# Mutating a nanobody against Bartonella RimO

The target was the ribosomal protein S12 methylthiotransferase RimO from Bartonella, possibly a single domain of it.

Target sequence: MAKQQKISTHLLKKKVGKRLQILIDESQGKIAKGLSQYDAPEIDGVVYISSRLPLRVGEFVIVKIERSDAYDLYGIAV

Starting nanobody (both chains numbered sequentially): QVQLQESGGGLVQAGGSLRLSCAASGSISSRNPMGWYRQAPGKQREFVAISLGRRVIIAGSVKGRFTISRDNAKNTVYLQMNSLEPEDTAVYYCNVAWGGLRYWGQGTQVTVSA

Computed backbone of the complex, before any changes:
Amino acid sequence: MAKQQKISTHLLKKKVGKRLQILIDESQGKIAKGLSQYDAPEIDGVVYISSRLPLRVGEFVIVKIERSDAYDLYGIAV
Amino acid sequence: QVQLQESGGGLVQAGGSLRLSCAASGSISSRNPMGWYRQAPGKQREFVAISLGRRVIIAGSVKGRFTISRDNAKNTVYLQMNSLEPEDTAVYYCNVAWGGLRYWGQGTQVTVSA
Repeated sequence: MAKQQKISTHLLKKKVGKRLQILIDESQGKIAKGLSQYDAPEIDGVVYISSRLPLRVGEFVIVKIERSDAYDLYGIAV
Repeated sequence: QVQLQESGGGLVQAGGSLRLSCAASGSISSRNPMGWYRQAPGKQREFVAISLGRRVIIAGSVKGRFTISRDNAKNTVYLQMNSLEPEDTAVYYCNVAWGGLRYWGQGTQVTVSA
């Protein structure tokens, strides 16, 4: 478990600076959570998204990834 | 190219159930989102449910009444609609996201009478 977590952390960090197409899973207006599995299948966690405009569940958006942690990505909808 | 074939729509009384099916052709896998959107007369198309890998996303308006399932061996997604209400009346469209594009079926009519 710990060894796979370190590998996942390295894979997530490689996405920082990239643009990913994200499916919105949950939304609270301009803050949302999304899934990247179809565009970046190695990512098991969620993508936390901030946006200038309200986001809707079921919407596909392009997100610029700004940072990562051990499980998740964080970015801004573009 | 992906082709989608929907089936299972029809007329049902309020409180009833329907099961929609959508089969996709082509090189589709569990990593490709497949799901359902609907459009009632005079309204914009709205999200209903989508399946991606082991995850499902269901619109709040139908949560608890609709469930989505998927048979990856047949590239088929199903929408089980229970406790149907007249407000669920719409054309239901299957959708798959593949190759950076979104493919749509022709739609199947669901009509729920009071």

All structures and binding outcomes were computed predictions, not measurements.

## Ile57Leu/Gly100Leu/Arg102Lys

In the starting nanobody, the initial reference, Ile57 of CDR2 lay against target Leu23 and Asp25. In CDR3, Gly100 grazed target Gln21 and Arg102 rested on target Phe60. Introducing Ile57Leu/Gly100Leu/Arg102Lys brought a decline in predicted binding. The candidate could not be placed reliably on the target, and no single mutation could be blamed.

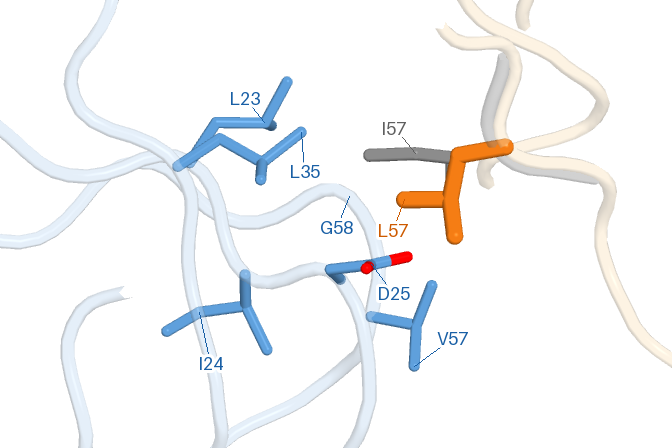
Ile57Leu overlaid on the reference pose near target Leu23, Asp25 and Leu35, with the old side chain gray, the new one orange and target residues blue. The close-ups each come from a single predicted structure, whose polar contacts are dashed; some don't hold up in repeat predictions, and the text doesn't count them.

## Ile57Ala

Ile57Ala shortened the side chain that met target Leu23 and Asp25. Predicted affinity was reduced. No dependable pose emerged, suggesting that a methyl group covered too little of this partly hydrophobic patch.

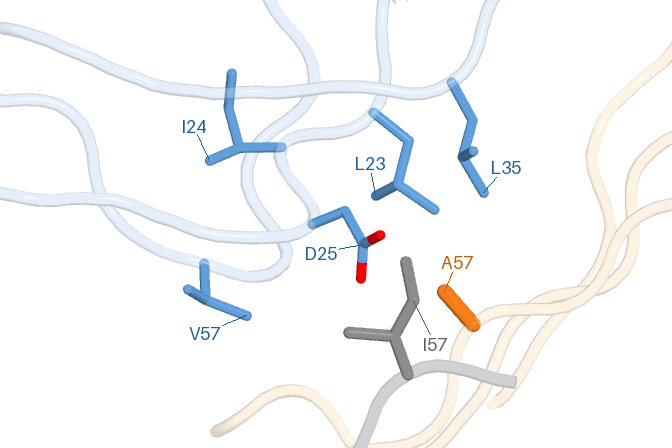
Ile57Ala beside target Leu23, Asp25 and Leu35.

## Arg54Asp/Arg102Gln

Arg54 in CDR2 had no consistent target contact, while Arg102 touched target Phe60. The Arg54Asp/Arg102Gln mutant was expected to bind much as the reference did, and was not kept. Asp54 remained unengaged and Gln102 still met target Phe60, so that contact apparently needed no positive charge.

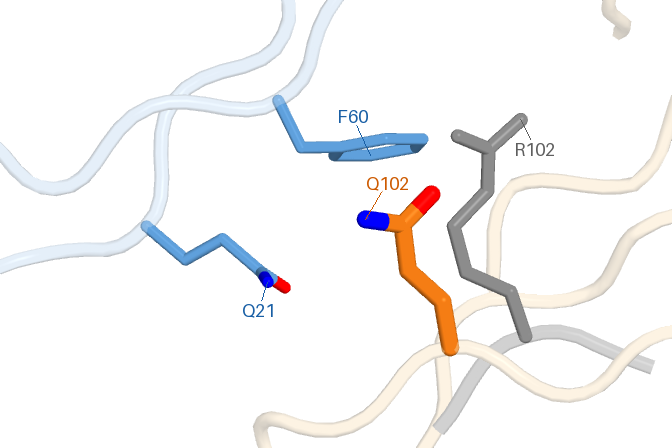
Arg102Gln beside target Gln21 and Phe60.

## Pro33Leu

Pro33 in CDR1 sat against the ring of target Phe60. Once Pro33Leu was made, the modelled interaction was undermined. The pose became uncertain, possibly because leucine needed more room than the site offered.

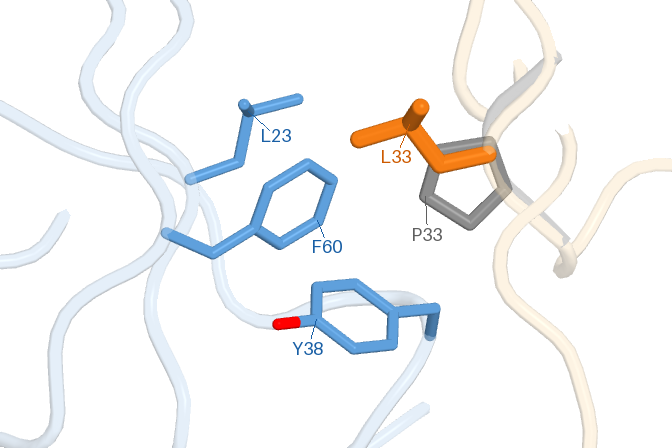
Pro33Leu overlaid on the reference pose near target Leu23, Tyr38 and Phe60.

## Pro33Ser/Leu52Asp/Arg102Leu

Pro33 and Arg102 both touched target Phe60, and Leu52 in CDR2 met target Leu35. The Pro33Ser/Leu52Asp/Arg102Leu variant was predicted to bind worse. It had no reliable pose. Burying a carboxylate against leucine is generally costly, although Asp52 was not tested alone.

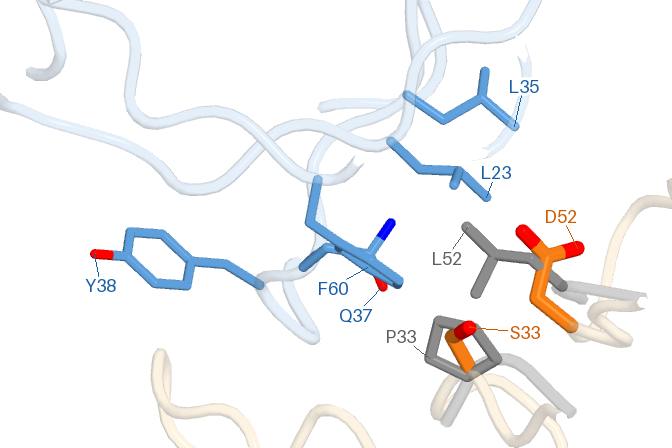
Pro33Ser and Leu52Asp near target Leu35, Gln37 and Phe60.

## Leu52Met/Ile57Phe

Leu52 contacted target Leu35, and Ile57 contacted target Leu23 and Asp25. Introducing Leu52Met/Ile57Phe lowered predicted binding. Both replacements were hydrophobic, yet the complex could not be modelled with confidence, leaving the cause unclear.

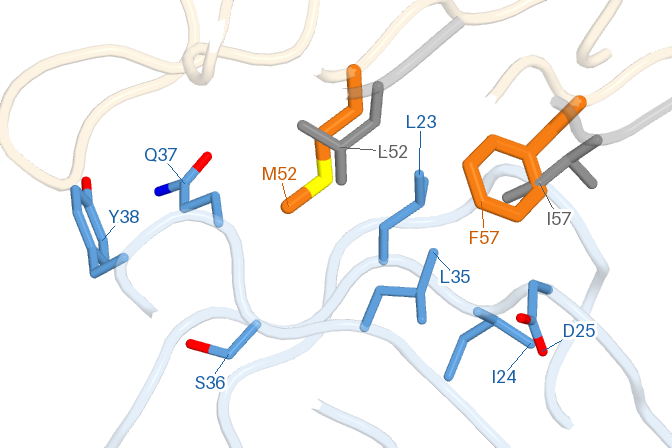
Leu52Met and Ile57Phe near target Leu23, Asp25 and Leu35.

## Pro33Ala/Leu52Met/Trp98Met

Pro33 lay on target Phe60 and Leu52 on target Leu35, while Trp98 in CDR3 made no lasting contact. Predicted affinity after Pro33Ala/Leu52Met/Trp98Met was improved, and this candidate became the reference.

Ala33 stayed against target Phe60 and added a backbone hydrogen bond to target Gln37. Met52 reached both Leu35 and Gln37 of the target, whereas Met98 remained unengaged. Replacing proline frees a backbone NH, and methionine is long and flexible. Either could have helped, but their contributions were not separated.

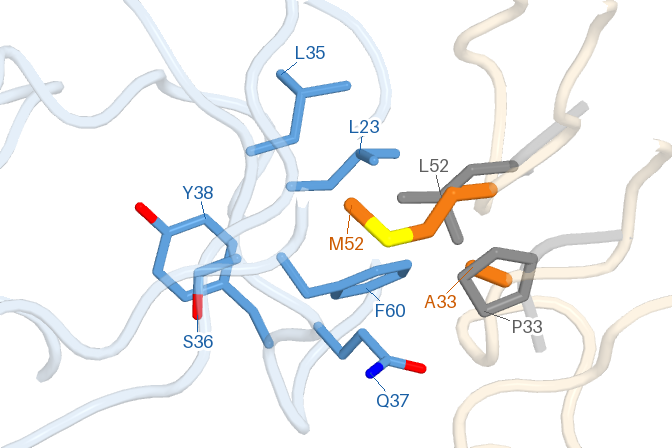
Pro33Ala and Leu52Met near target Leu35, Gln37 and Phe60.

## Asn95Lys

Asn95, at the base of CDR3, only brushed target Phe60. The Asn95Lys mutant was expected to bind far less avidly than the reference. No trustworthy pose remained, perhaps because a long, charged side chain could not be accommodated beside the aromatic ring.

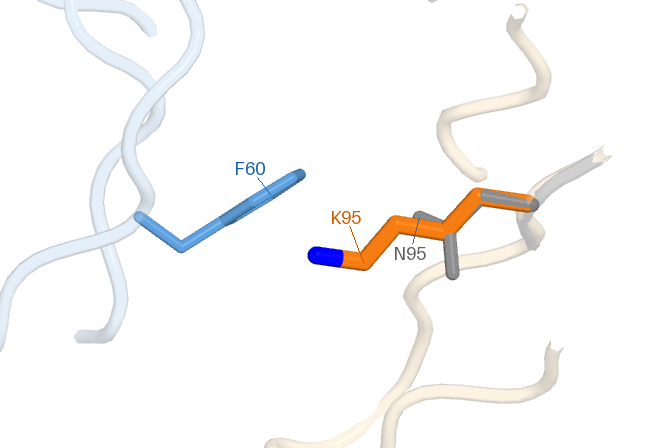
Asn95Lys overlaid on the reference pose near target Phe60.

## Ile57Phe/Gly100Leu

Ile57 still met target Leu23 and Asp25, and Gly100 skimmed target Gln21. With Ile57Phe/Gly100Leu, the modelled interaction was strengthened, and both mutations were carried forward.

Phe57 lay against target Leu23 and Leu35, while Leu100 reached target Arg19, Leu20 and Ile62, plausibly burying more nonpolar surface. Backbone hydrogen bonds appeared from Ala97 to target Gln37 and from Leu101 to target Gln21. The binder's Ile50 moved from target Phe60 to Gly58. Each mutation had earlier appeared in a losing combination, so their value probably depended on the accompanying residues.

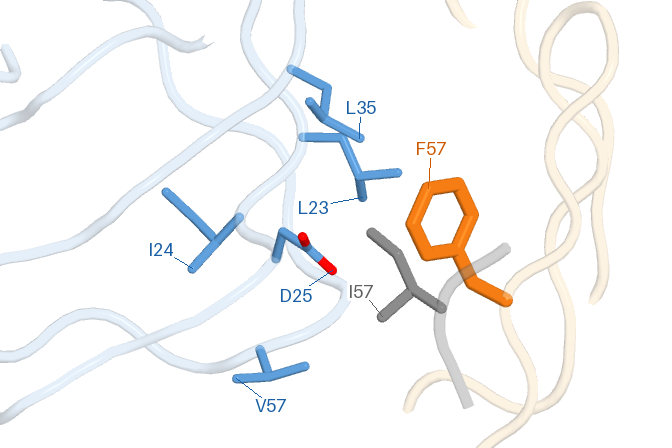
Ile57Phe beside target Leu23, Asp25 and Leu35.

## Asn32His/Leu100Trp/Leu101Gly

Asn32 in CDR1 hydrogen-bonded to target Gln37, Leu100 covered target Arg19, Leu20 and Ile62, and the Leu101 backbone bonded to target Gln21. The Asn32His/Leu100Trp/Leu101Gly variant was predicted to bind much worse.

His32 and Gly101 lost those hydrogen bonds, and Trp100 no longer touched target Leu20. Contacts made by the binder's Ile50, Met52 and Arg102 also disappeared, suggesting a wider loosening of the fit.

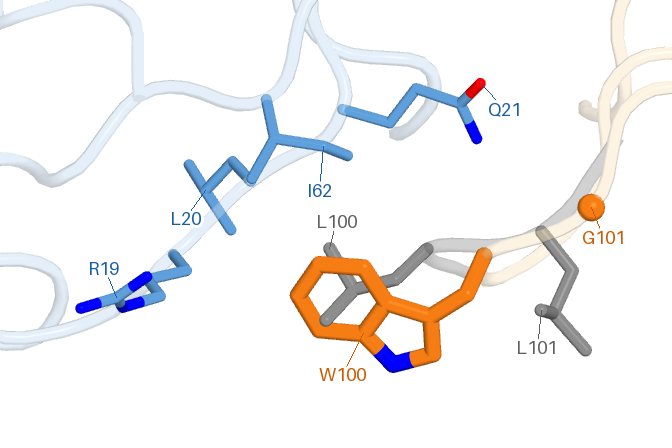
Leu100Trp and Leu101Gly near target Arg19, Leu20, Gln21 and Ile62.

## Arg31Tyr/Ile50Gln

Arg31 in CDR1 leaned on target Tyr38, and Ile50 in CDR2 on target Leu23 and Gly58. Introducing Arg31Tyr/Ile50Gln caused a steep decline in predicted binding. The pose was unresolved. A polar amide may have suited target Leu23 poorly, though Tyr31 could also have been responsible.

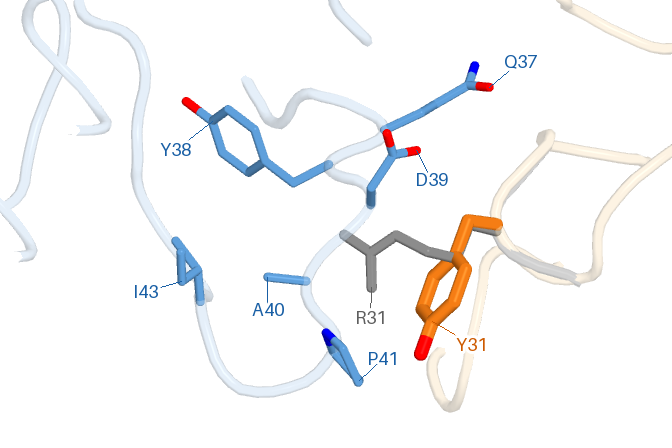
Arg31Tyr overlaid on the reference pose near target Tyr38, Asp39 and Pro41.

## Arg31Val/Asn32Asp/Phe57Ile

Arg31 touched target Tyr38, Asn32 bonded to target Gln37, and Phe57 covered target Leu23 and Leu35. Predicted affinity after Arg31Val/Asn32Asp/Phe57Ile was sharply reduced.

Val31 made no consistent contact, and Asp32 touched target Gln37 without hydrogen bonding. Ala97 also lost its bond to that glutamine, and Leu100 slipped off target Leu20. Because Ile57 still reached target Leu23 and Leu35, the lost bonds seemed the likelier explanation.

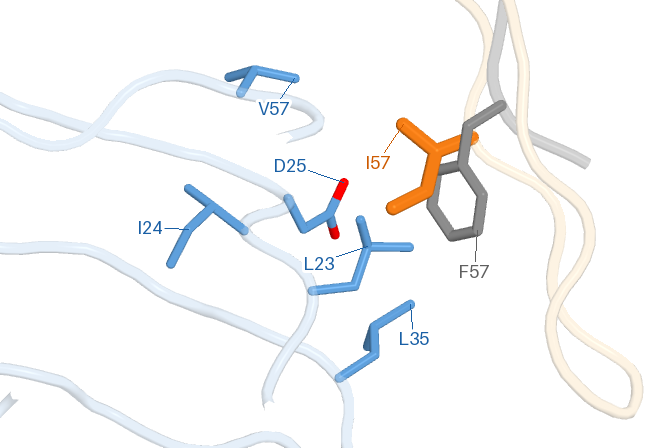
Phe57Ile beside target Leu23, Asp25 and Leu35.

## Arg102Gln

Arg102 now lay against target Gln21 and Phe60 and formed a salt bridge with target Glu59. The Arg102Gln mutant was expected to bind more avidly than the reference, and replaced it.

Gln102 retained only the contact with target Phe60. Elsewhere, framework Gln44 reached target Arg56, and Met52 reached target Phe60. A small resettling of the nanobody may have outweighed the lost salt bridge. The same mutation had brought no gain alongside Arg54Asp in the starting design, so its benefit appeared to depend on context.

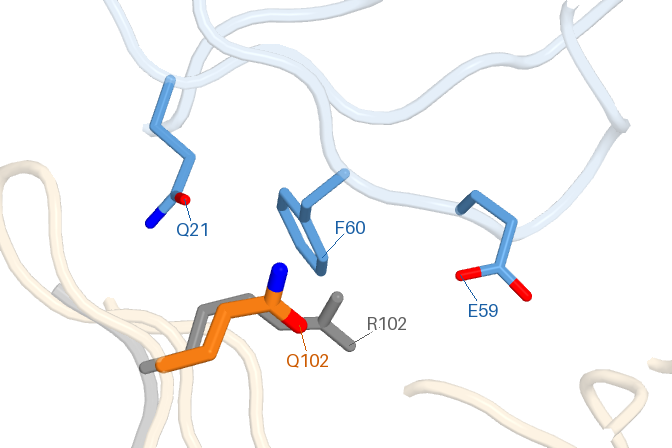
Arg102Gln beside target Gln21, Glu59 and Phe60.

## Ala33Phe/Arg55Phe/Gln102Ala

Ala33 and Gln102 both contacted target Phe60, and Arg55 in CDR2 lay along target Leu35. Once Ala33Phe/Arg55Phe/Gln102Ala was made, the modelled interaction was severely undermined. No credible pose was found. Crowding at position 33 would agree with the Pro33Leu result, but the other mutations may have contributed.

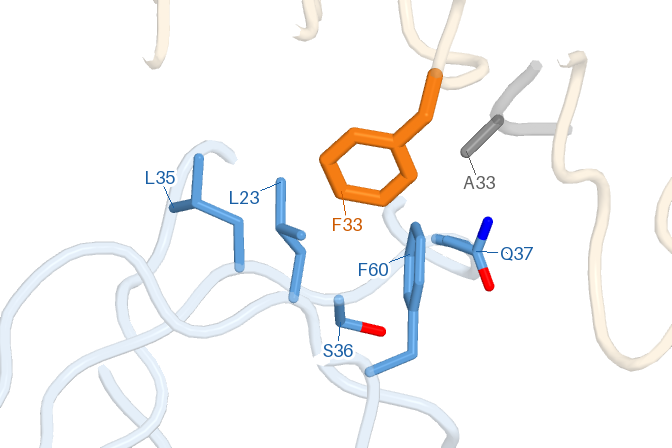
Ala33Phe near target Leu23, Gln37 and Phe60.

## Met52Ile/Phe57Pro/Leu101Asn

Met52 spanned target Leu23, Leu35, Gln37 and Phe60. Phe57 met target Leu23 and Leu35, and the Leu101 backbone bonded to target Gln21. The Met52Ile/Phe57Pro/Leu101Asn variant was predicted to bind worse.

Ile52 gained target Ser36 but lost Phe60, and Pro57 kept only target Leu35. Asn101 preserved its backbone bond, although Gly99 lost its own to target Gln21 and Ile50 left target Gly58. Thinner coverage of the hydrophobic surface was a plausible cause.

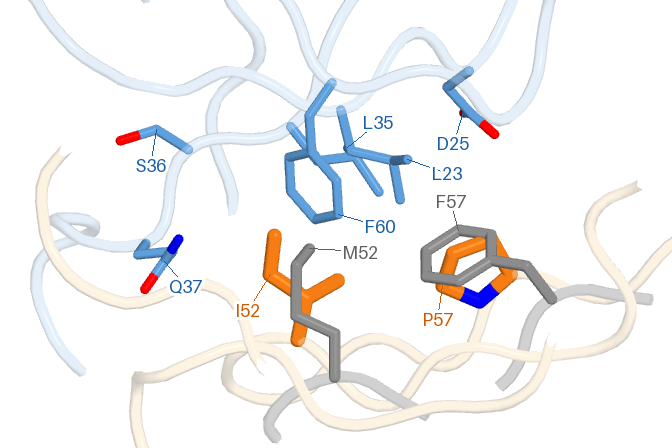
Met52Ile and Phe57Pro near target Leu23, Leu35 and Phe60.

## Ala97Tyr

Ala97 in CDR3 touched target Phe60 while its backbone bonded to target Gln37. Introducing Ala97Tyr produced a large drop in predicted binding. The candidate had no convincing pose, probably because a phenol ring could not fit where a methyl group had allowed close backbone approach.

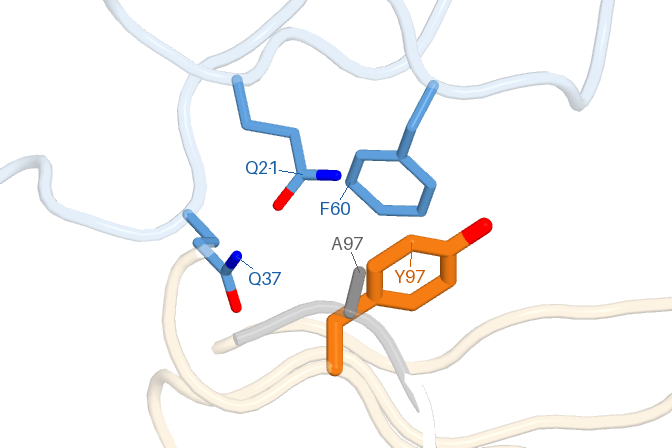
Ala97Tyr near target Gln21, Gln37 and Phe60.

## Ala33Gly/Arg54Leu/Arg55Leu

Ala33 rested on target Phe60, Arg54 lightly touched target Asp39 and Asp44, and Arg55 met target Leu35. Predicted affinity after Ala33Gly/Arg54Leu/Arg55Leu was greatly reduced. With the pose uncertain, either the missing methyl group or the loss of positive charge near the target's aspartates could have mattered.

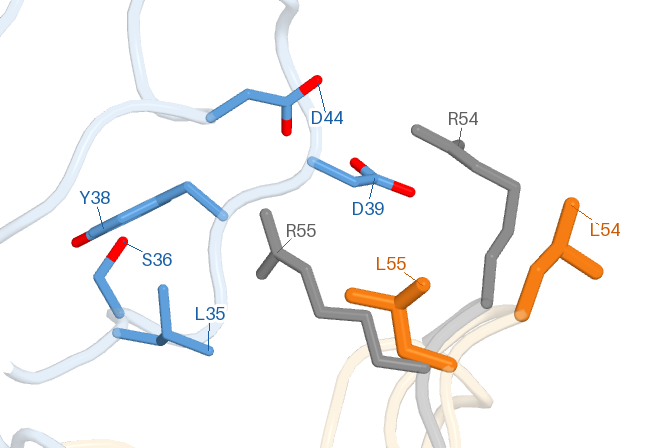
Arg54Leu and Arg55Leu overlaid on the reference pose near target Leu35, Asp39 and Asp44.

## Asn32Asp/Ala97Gly/Leu101Phe

Asn32 and the Ala97 backbone bonded to target Gln37, Ala97 also touched target Phe60, and the Leu101 backbone bonded to target Gln21. The Asn32Asp/Ala97Gly/Leu101Phe mutant was expected to bind far less avidly. It could not be positioned with confidence. Aspartate lacks asparagine's side-chain donor and glycine makes loops more flexible, so both may have disturbed the bonding to target Gln37.

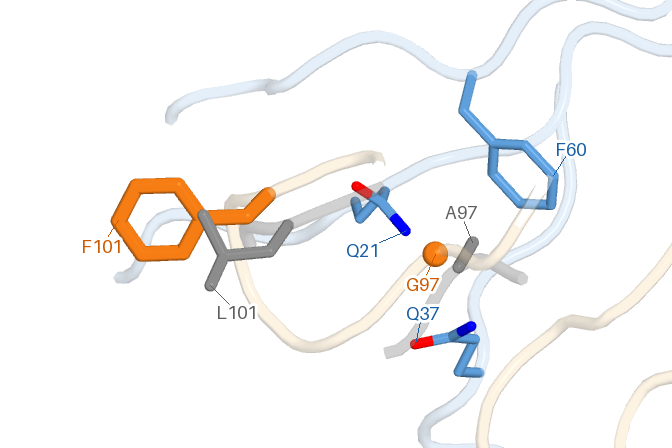
Ala97Gly and Leu101Phe near target Gln21, Gln37 and Phe60.

## Ile50Tyr

Ile50 sat against target Leu23 and Gly58. Once Ile50Tyr was made, the modelled interaction was greatly weakened.

Tyr50 met target Leu23 and Phe60, and Arg31 gained target Pro41. However, framework Gln44 and Arg45 lost their contacts with target Arg56, and framework Phe47 left target Val57. The larger ring may have levered the framework away from this loop.

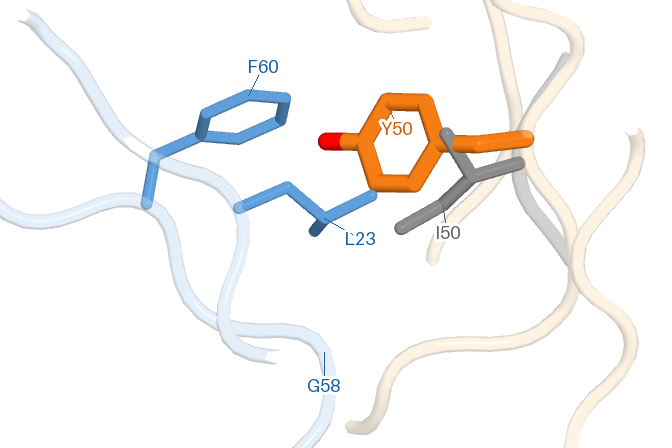
Ile50Tyr beside target Leu23, Gly58 and Phe60.

## The final design

The best candidate overall carried Pro33Ala/Leu52Met/Ile57Phe/Trp98Met/Gly100Leu/Arg102Gln. It was predicted to bind far better than the starting nanobody, with moderate confidence in the modelled interface.

Final sequence: QVQLQESGGGLVQAGGSLRLSCAASGSISSRNAMGWYRQAPGKQREFVAISMGRRVFIAGSVKGRFTISRDNAKNTVYLQMNSLEPEDTAVYYCNVAMGLLQYWGQGTQVTVSA

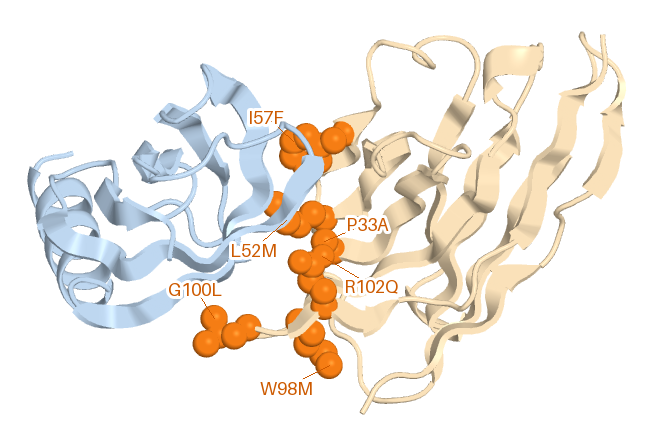
The final complex, with the target pale blue, the binder pale orange and side chains that differ from the start shown as orange spheres.

## What this target wants from a binder

The predictions favored hydrophobic coverage of target Leu23, Leu35 and Phe60, supplied by a compact Ile50, a flexible Met52 and an aromatic Phe57. Leu100 extended the interface to target Arg19, Leu20 and Ile62. Support for the last three binder residues came only from combined mutations. Around target Phe60, the preferred binder residues were small alanines at 33 and 97 and a neutral glutamine at 102.

The favored models also hydrogen-bonded to target Gln37 through Asn32 and the Ala97 backbone, and to target Gln21 through the Gly99 and Leu101 backbones. Framework Tyr37, Gln44, Arg45 and Phe47 held the target segment from Arg56 to Glu59, while Arg31 and Arg55 met target Asp39 and Leu35, respectively.

The predictions argued most directly against bulky residues at binder positions 33, 50 and 97, lysine at 95 and alanine at 57. Less directly, they disfavored replacing Arg31, Asn32 or Arg55, or placing polar side chains at 50 and 52.